# Reading the interface of a minibinder and a nitroreductase family protein

A methionine on one of the target's helices lies in the middle of this site, offering a flexible, oily side chain to an approaching binder. The target is a nitroreductase family protein from Candidatus Acetothermia bacterium, and the binder has 80 residues. All structures and binding outcomes here come from computation, not from experiment.

Target sequence: MVELWEAIVGRRSVRAFTDKPIERHTLERLIAAAIWAPSGGNAQTWRFVAVTDPNRIRQIKMISPGLLGDPPALIVACQDMKEAARKGGKVGRDFLSIVDTGMAVQNLLLAAHAEGLGTCVVASFHRGAVKRLLTIPNGMEPLLIVTVGEPAEEPPAPPRDRNVLFFEVYDAG

Starting binder: MTLKEFIVEKVGFSEEEAEEIIVKLFGTPNEEDNYFDYAYYFPNGIPTEEEYEELLNKHLNQIKDIDPEELREVLKLVLQ

The two are predicted to dock like this:
Amino acid sequence: MVELWEAIVGRRSVRAFTDKPIERHTLERLIAAAIWAPSGGNAQTWRFVAVTDPNRIRQIKMISPGLLGDPPALIVACQDMKEAARKGGKVGRDFLSIVDTGMAVQNLLLAAHAEGLGTCVVASFHRGAVKRLLTIPNGMEPLLIVTVGEPAEEPPAPPRDRNVLFFEVYDAG
Amino acid sequence: MTLKEFIVEKVGFSEEEAEEIIVKLFGTPNEEDNYFDYAYYFPNGIPTEEEYEELLNKHLNQIKDIDPEELREVLKLVLQ
């Protein structure tokens, strides 16, 4: 386990993994971290499909151009659109459930890093095909795929734009 | 061999089907509302045509050794 601040600045998008499998209980702990994200109205409309079957991962890669490397596990983060609409109307369905799921995924990434695991968030995949491959029902929408595995690379820190905070008013100059 | 040629010649889709699969997975070059997150691959934003083709080739390299019948079954899901 690493300190929180070290995880925040040290987490990387890892796209090369060792052959070491990811145990089910590890994925359960990552989800246990994810669900402590806040959500609009405490709606908690995120849902997760964990995939460790190499055949399923291979098939998802075929229709996921953003999924690089050979991760031993995936976590598909989905939005329960029906529950999001029920709890928050159009704002819940079209905005809050996306923001909330993103916050849950970020918790997941930090928790994985703290355990010495690498992750990458993948947004470039065909949602309909993922739904068919994983039997995800209508009304449940895949938003992100997270790759998870023991890192086989150590990517350098990307640059950070530090001029993003403005006091009192937005000062565009 | 391009990704489109592979999908037609090795996997067995029509030209029109292969084009649809590619557009649905990668979008078209220079389109703002594509599904693909170009920022990861192209720090200057939307790719040139050459950079877009390099992206398609990267995907080809990830799938070219997979059984063509399995590829056909899975890629058909993109067309549905």

That methionine is target M62. In the starting model, the binder surrounds it with H59 and I63 from helix 3, I66 from the following loop, and E70, L71 and V74 from helix 4. Binder helix 2 rests against target P65, and a binder loop reaches target S124.

Below, target residues are always marked as such, and all others belong to the binder. Each variant is made from the best design so far and compared with it.

## Y35H and V74L

Q: What happens to predicted binding if we go with Y35H and V74L?

A: It gets far weaker, and both replacements are dropped. V74 in helix 4 nestles against target Q59, M62 and L133, while loop residue Y35 only grazes target A123 and S124. The variant cannot be placed reliably on the target, so there are no new contacts to read. Leucine may be too large for the valine's space, but the histidine could also contribute.

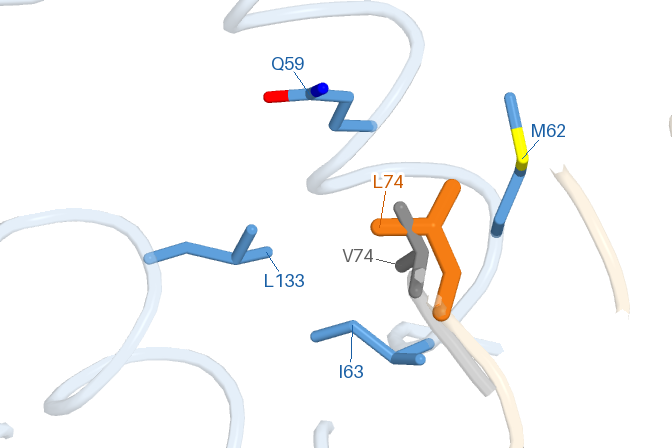
V74L beside target Q59, M62, I63 and L133, with the old side chain in gray, the new one in orange and target residues in blue. In every panel, a dashed line is a polar contact in that particular model; only those that persist from model to model count as bonds in the text.

## F36E

Q: Is the F36E variant predicted to bind less or more avidly than the best design so far?

A: About equally, so it is not kept. Loop residue F36 brushes target S124, and glutamate finds no lasting partner. Hydrogen bonds from D37 to target S124 and from Q62 to target G69 also disappear, apparently at little cost.

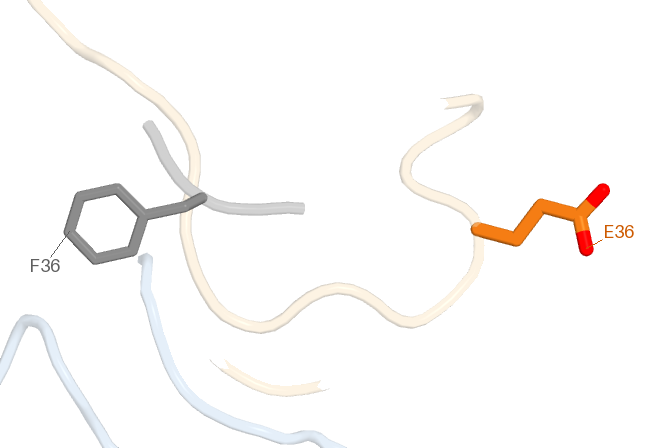
F36E, with the old binder laid onto the new pose and no target residue near enough to draw.

## F26W and L71A

Q: How do F26W and L71A affect computed affinity?

A: Affinity decreases, and the pair is set aside. Position 26 in helix 2 still lies against target P65, and position 71 in helix 4 against target M62. H59, however, moves its packing and hydrogen bond from target M62 to target P65. A larger ring and a smaller aliphatic side chain may together loosen the hold on the methionine, though their effects cannot be separated.

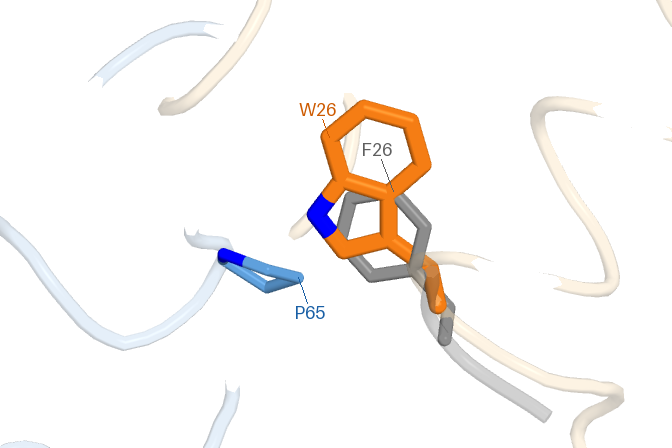
F26W beside target P65.

## E70P

Q: What happens to modelled binding with E70P?

A: It gets weaker, so E70 stays. This helix 4 glutamate forms a salt bridge with target R58, hydrogen-bonds to target Q59 and leans on target M62. Proline keeps only a faint touch on the methionine, which binder I63 also lets go. Losing the polar contacts probably matters, and proline, lacking a backbone NH, may disturb the helix too.

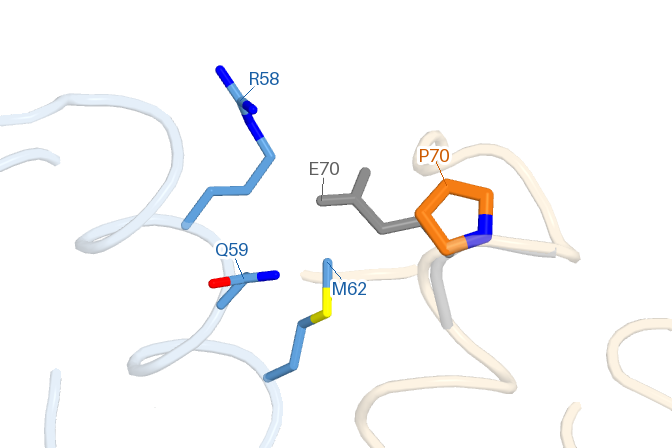
E70P beside target R58, Q59 and M62.

## E70R and V74Y

Q: Should we expect the variant with E70R and V74Y to bind less or more avidly?

A: Far less avidly in the prediction, and it is discarded. No dependable bound arrangement emerges, so the explanation rests on the old contacts. Arginine would bring a positive charge toward target R58, and tyrosine would push a large ring into the valine's place by target M62 and L133. Either could be responsible.

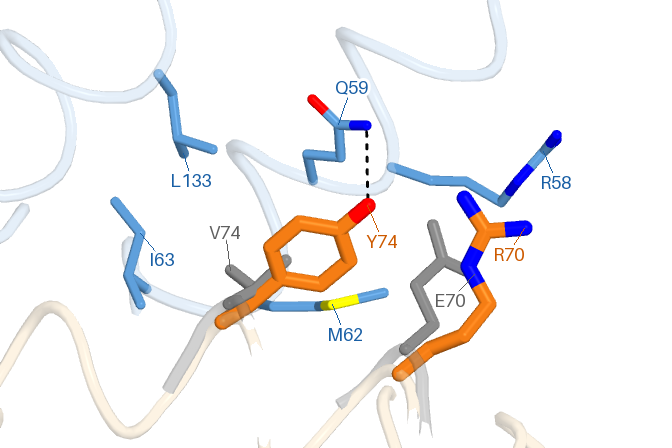
V74Y and E70R beside target R58, Q59, M62, I63 and L133.

## E70W and V74L

Q: What is the effect of E70W and V74L on predicted affinity?

A: Affinity falls sharply, and neither is kept. Again the binder's placement is uncertain. Tryptophan cannot replace the salt bridge to target R58, and both replacements add bulk near target M62. Every variant that enlarges V74 has fared very poorly, which suggests a tight space, although none changes that position alone.

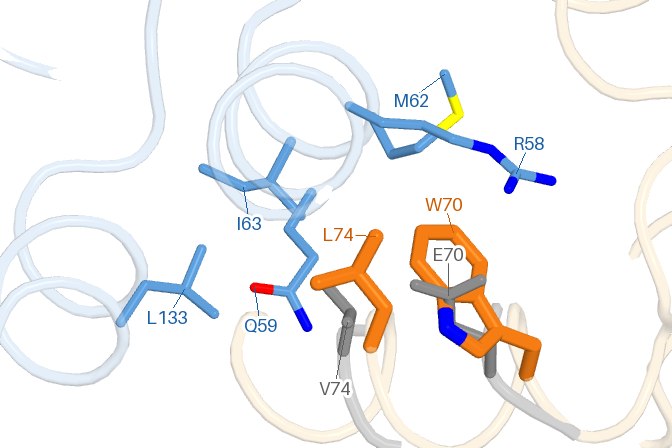
V74L and E70W beside target R58, Q59, M62, I63 and L133.

## Y40F and L75Q

Q: What happens to computed binding if we choose Y40F and L75Q?

A: It weakens, so the starting design stands. Loop residue Y40 skims target R15, whereas phenylalanine holds no consistent contact. Position 75 in helix 4 lightly touches target M62 and I63 before and after. Nearby, V74 gains contact with target I63, while binder I63 leaves target M62. A polar glutamine might unsettle this hydrophobic region, but the missing tyrosine hydroxyl cannot be ruled out.

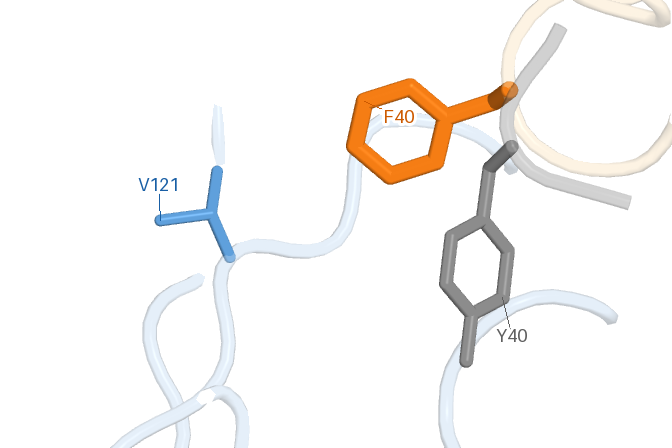
Y40F near target V121, with the old binder laid onto the new pose.

## Y41A

Q: Does the Y41A variant bind less or more avidly in the model?

A: About equally, and it is not carried forward. Loop residue Y41 rests on target L68, and alanine gives up that contact. The ring seems dispensable, perhaps because K58 and Q62 also cover this leucine.

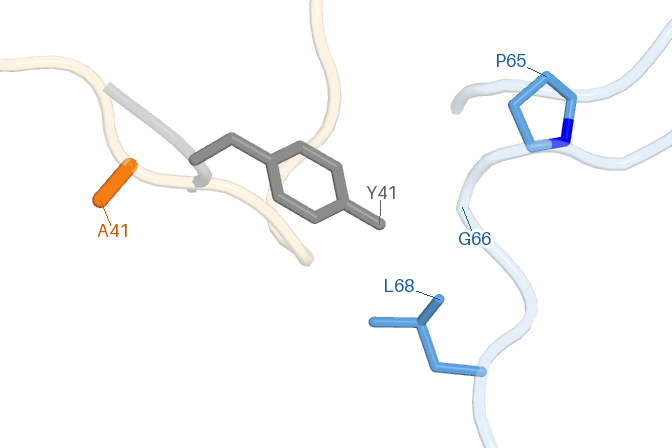
Y41A beside target P65, G66 and L68.

## I66F

Q: How does I66F affect predicted affinity?

A: Affinity increases, and this becomes the best design so far. In the loop between helices 3 and 4, both isoleucine and phenylalanine lie against target R58 and M62. The broad ring plausibly covers them better, since aromatic faces suit both methionine sulfur and arginine side chains.

More distant changes may contribute. Y35 settles on target S124 and Y40 hydrogen-bonds to the backbone of target P65, while D37 loses its backbone hydrogen bond to target S124 and binder I63 leaves target M62.

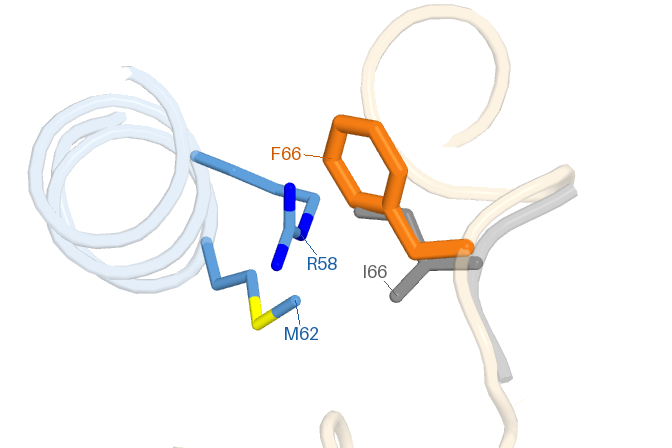
I66F beside target R58 and M62.

## Q62E

Q: What happens to modelled binding if we go with Q62E?

A: It is roughly unchanged, so Q62 stays. This helix 3 glutamine hydrogen-bonds to the backbone of target L67. Glutamate instead forms a salt bridge with target K61, and both touch target L68. One polar interaction appears to substitute for the other.

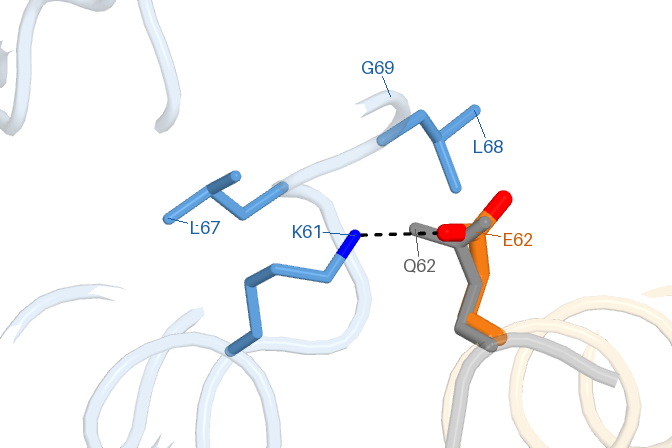
Q62E beside target K61, L67, L68 and G69.

## Y38L and E70L

Q: Is the variant with Y38L and E70L predicted to bind less or more avidly?

A: Less avidly, and both are dropped. Loop residue Y38 lies against target V121 and A123, and its backbone hydrogen-bonds to target R15. Leucine there merely grazes target P65 and S124. L70 retains packing against target Q59 and M62 but loses the glutamate's salt bridge and hydrogen bond. Y35 and Y40 also lose their recently gained contacts, while D37 recovers its backbone bond to target S124. Either replacement could explain the decline.

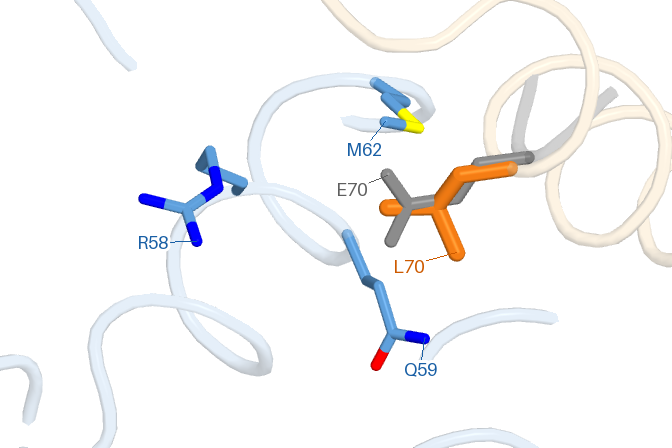
E70L beside target R58, Q59 and M62.

## Y40E

Q: What effect does Y40E have on computed affinity?

A: None that is discernible, and it is not kept. The hydrogen bond to the backbone of target P65 goes, and glutamate finds no stable contact. D37 loses its bonds to the backbone of target A123 and S124, while Y41 returns to target L68. That packing may compensate, or the lost bonds may be worth little.

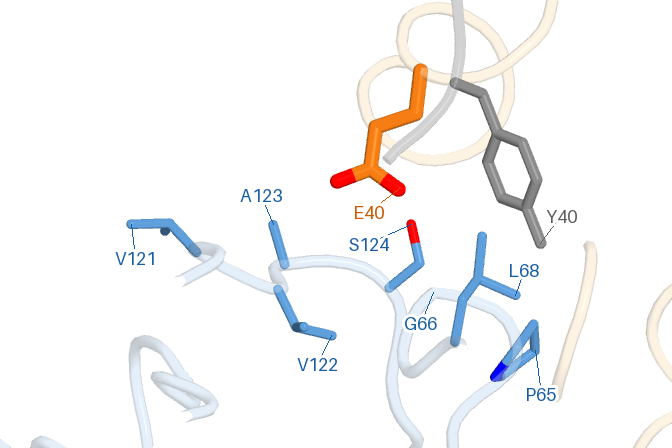
Y40E near target P65, G66, L68 and V121 through S124.

## F36E alongside F66

Q: What happens to predicted binding with F36E, now that the binder carries F66?

A: Very little, so F36 remains. Its backbone hydrogen-bonds to target S124 in this design, whereas glutamate makes no persistent contact. Y35 leaves target S124, and D37 loses its bonds to the backbone of target A123 and S124. As before, these loop contacts seem to carry little weight.

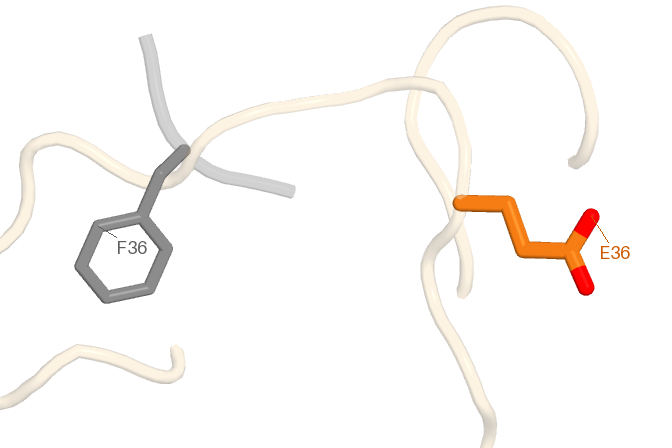
F36E, with the old binder overlaid on the new pose and no target residue within drawing distance.

## Y40V and Y41L

Q: Does the model have the variant with Y40V and Y41L binding less or more avidly?

A: More avidly, and both replacements join I66F in the best design so far. Y40 gives up its hydrogen bond to the backbone of target P65, and neither new side chain touches the target consistently. Nor did Y41 in the preceding design. The contacts do not explain the gain. Smaller side chains might let the loop sit more comfortably, but neither replacement can be credited alone.

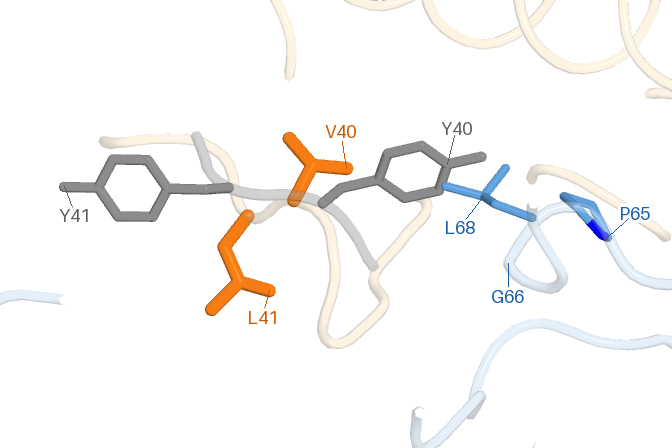
Y40V and Y41L near target P65, G66 and L68.

## Y38V

Q: How does Y38V affect modelled affinity?

A: Affinity decreases, so Y38 stays. The tyrosine covers target V121 and A123, whereas valine only brushes target S124, and Y35 loses its packing on that serine. A short, branched side chain apparently cannot span the same distance as the ring. This agrees with the earlier variant containing Y38L, and here the position is tested alone.

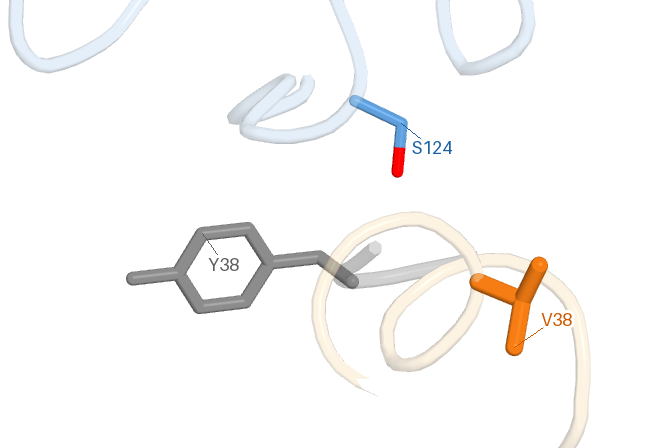
Y38V near target S124, with the old binder laid onto the new pose.

## F36Y and A39D

Q: What happens to computed binding if we go with F36Y and A39D?

A: It stays about level, and the pair is not adopted. In the loop, A39 lightly touches target R15 and L68, and aspartate makes a salt bridge with that arginine. Meanwhile, position 36 loses its faint contact with target A123 and S124, and D37 loses its bond to the backbone of target A123. These losses, or the cost of stripping water from the charges, may offset the new bridge.

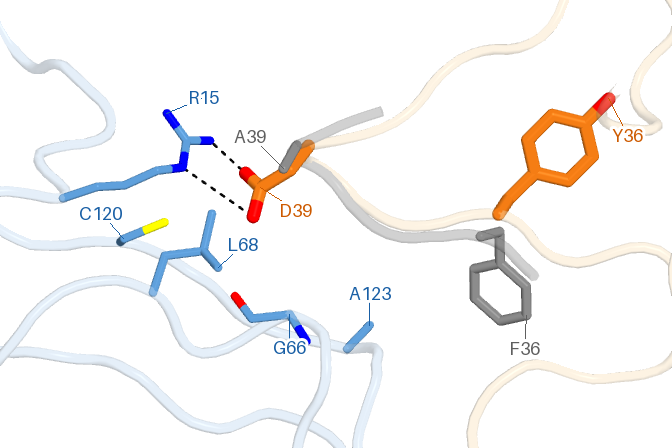
A39D and F36Y with target R15, G66, L68, C120 and A123.

## The resulting design

The best design overall carries Y40V, Y41L and I66F, and it is predicted to bind far better than the starting binder.

Final sequence: MTLKEFIVEKVGFSEEEAEEIIVKLFGTPNEEDNYFDYAVLFPNGIPTEEEYEELLNKHLNQIKDFDPEELREVLKLVLQ

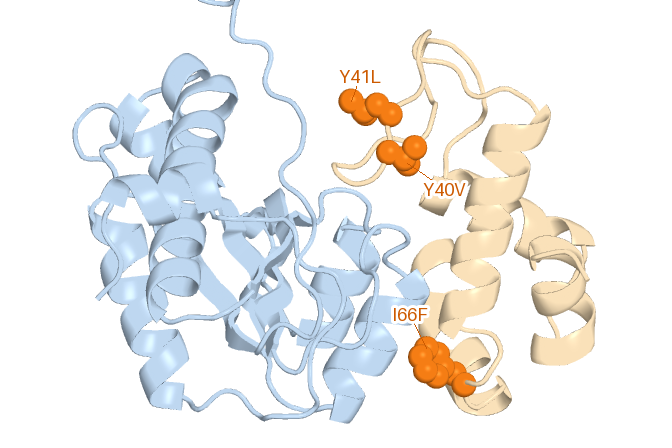
The whole final complex, with the target in pale blue, the binder in pale orange and side chains that differ from the start as orange spheres.

## What this target wants from a binder

The predictions favor close packing around target M62, supplied by H59, F66, L71 and V74. Phenylalanine at 66 is the one replacement that helps on its own. They also favor glutamate at 70, facing target R58 and Q59, and tyrosine at 38, reaching target V121 and A123. Keeping a compact valine at 74 looks prudent, as does keeping F26, L71 and L75, though that evidence comes only from paired replacements.

In the final model, L25 and V78 add hydrophobic packing on target I63 and H126, while L77 and Q80 engage target R132. No variant tests these positions.

At 40 and 41, the predictions prefer valine and leucine together to the original tyrosines. Acidic replacements at 36, 39, 40 and 62 bring no clear gain in the variants tried, even where a salt bridge forms. The changes to avoid, on this computed evidence, are removing the glutamate at 70, trading the ring at 38 for a smaller aliphatic side chain and, probably, adding bulk at 74.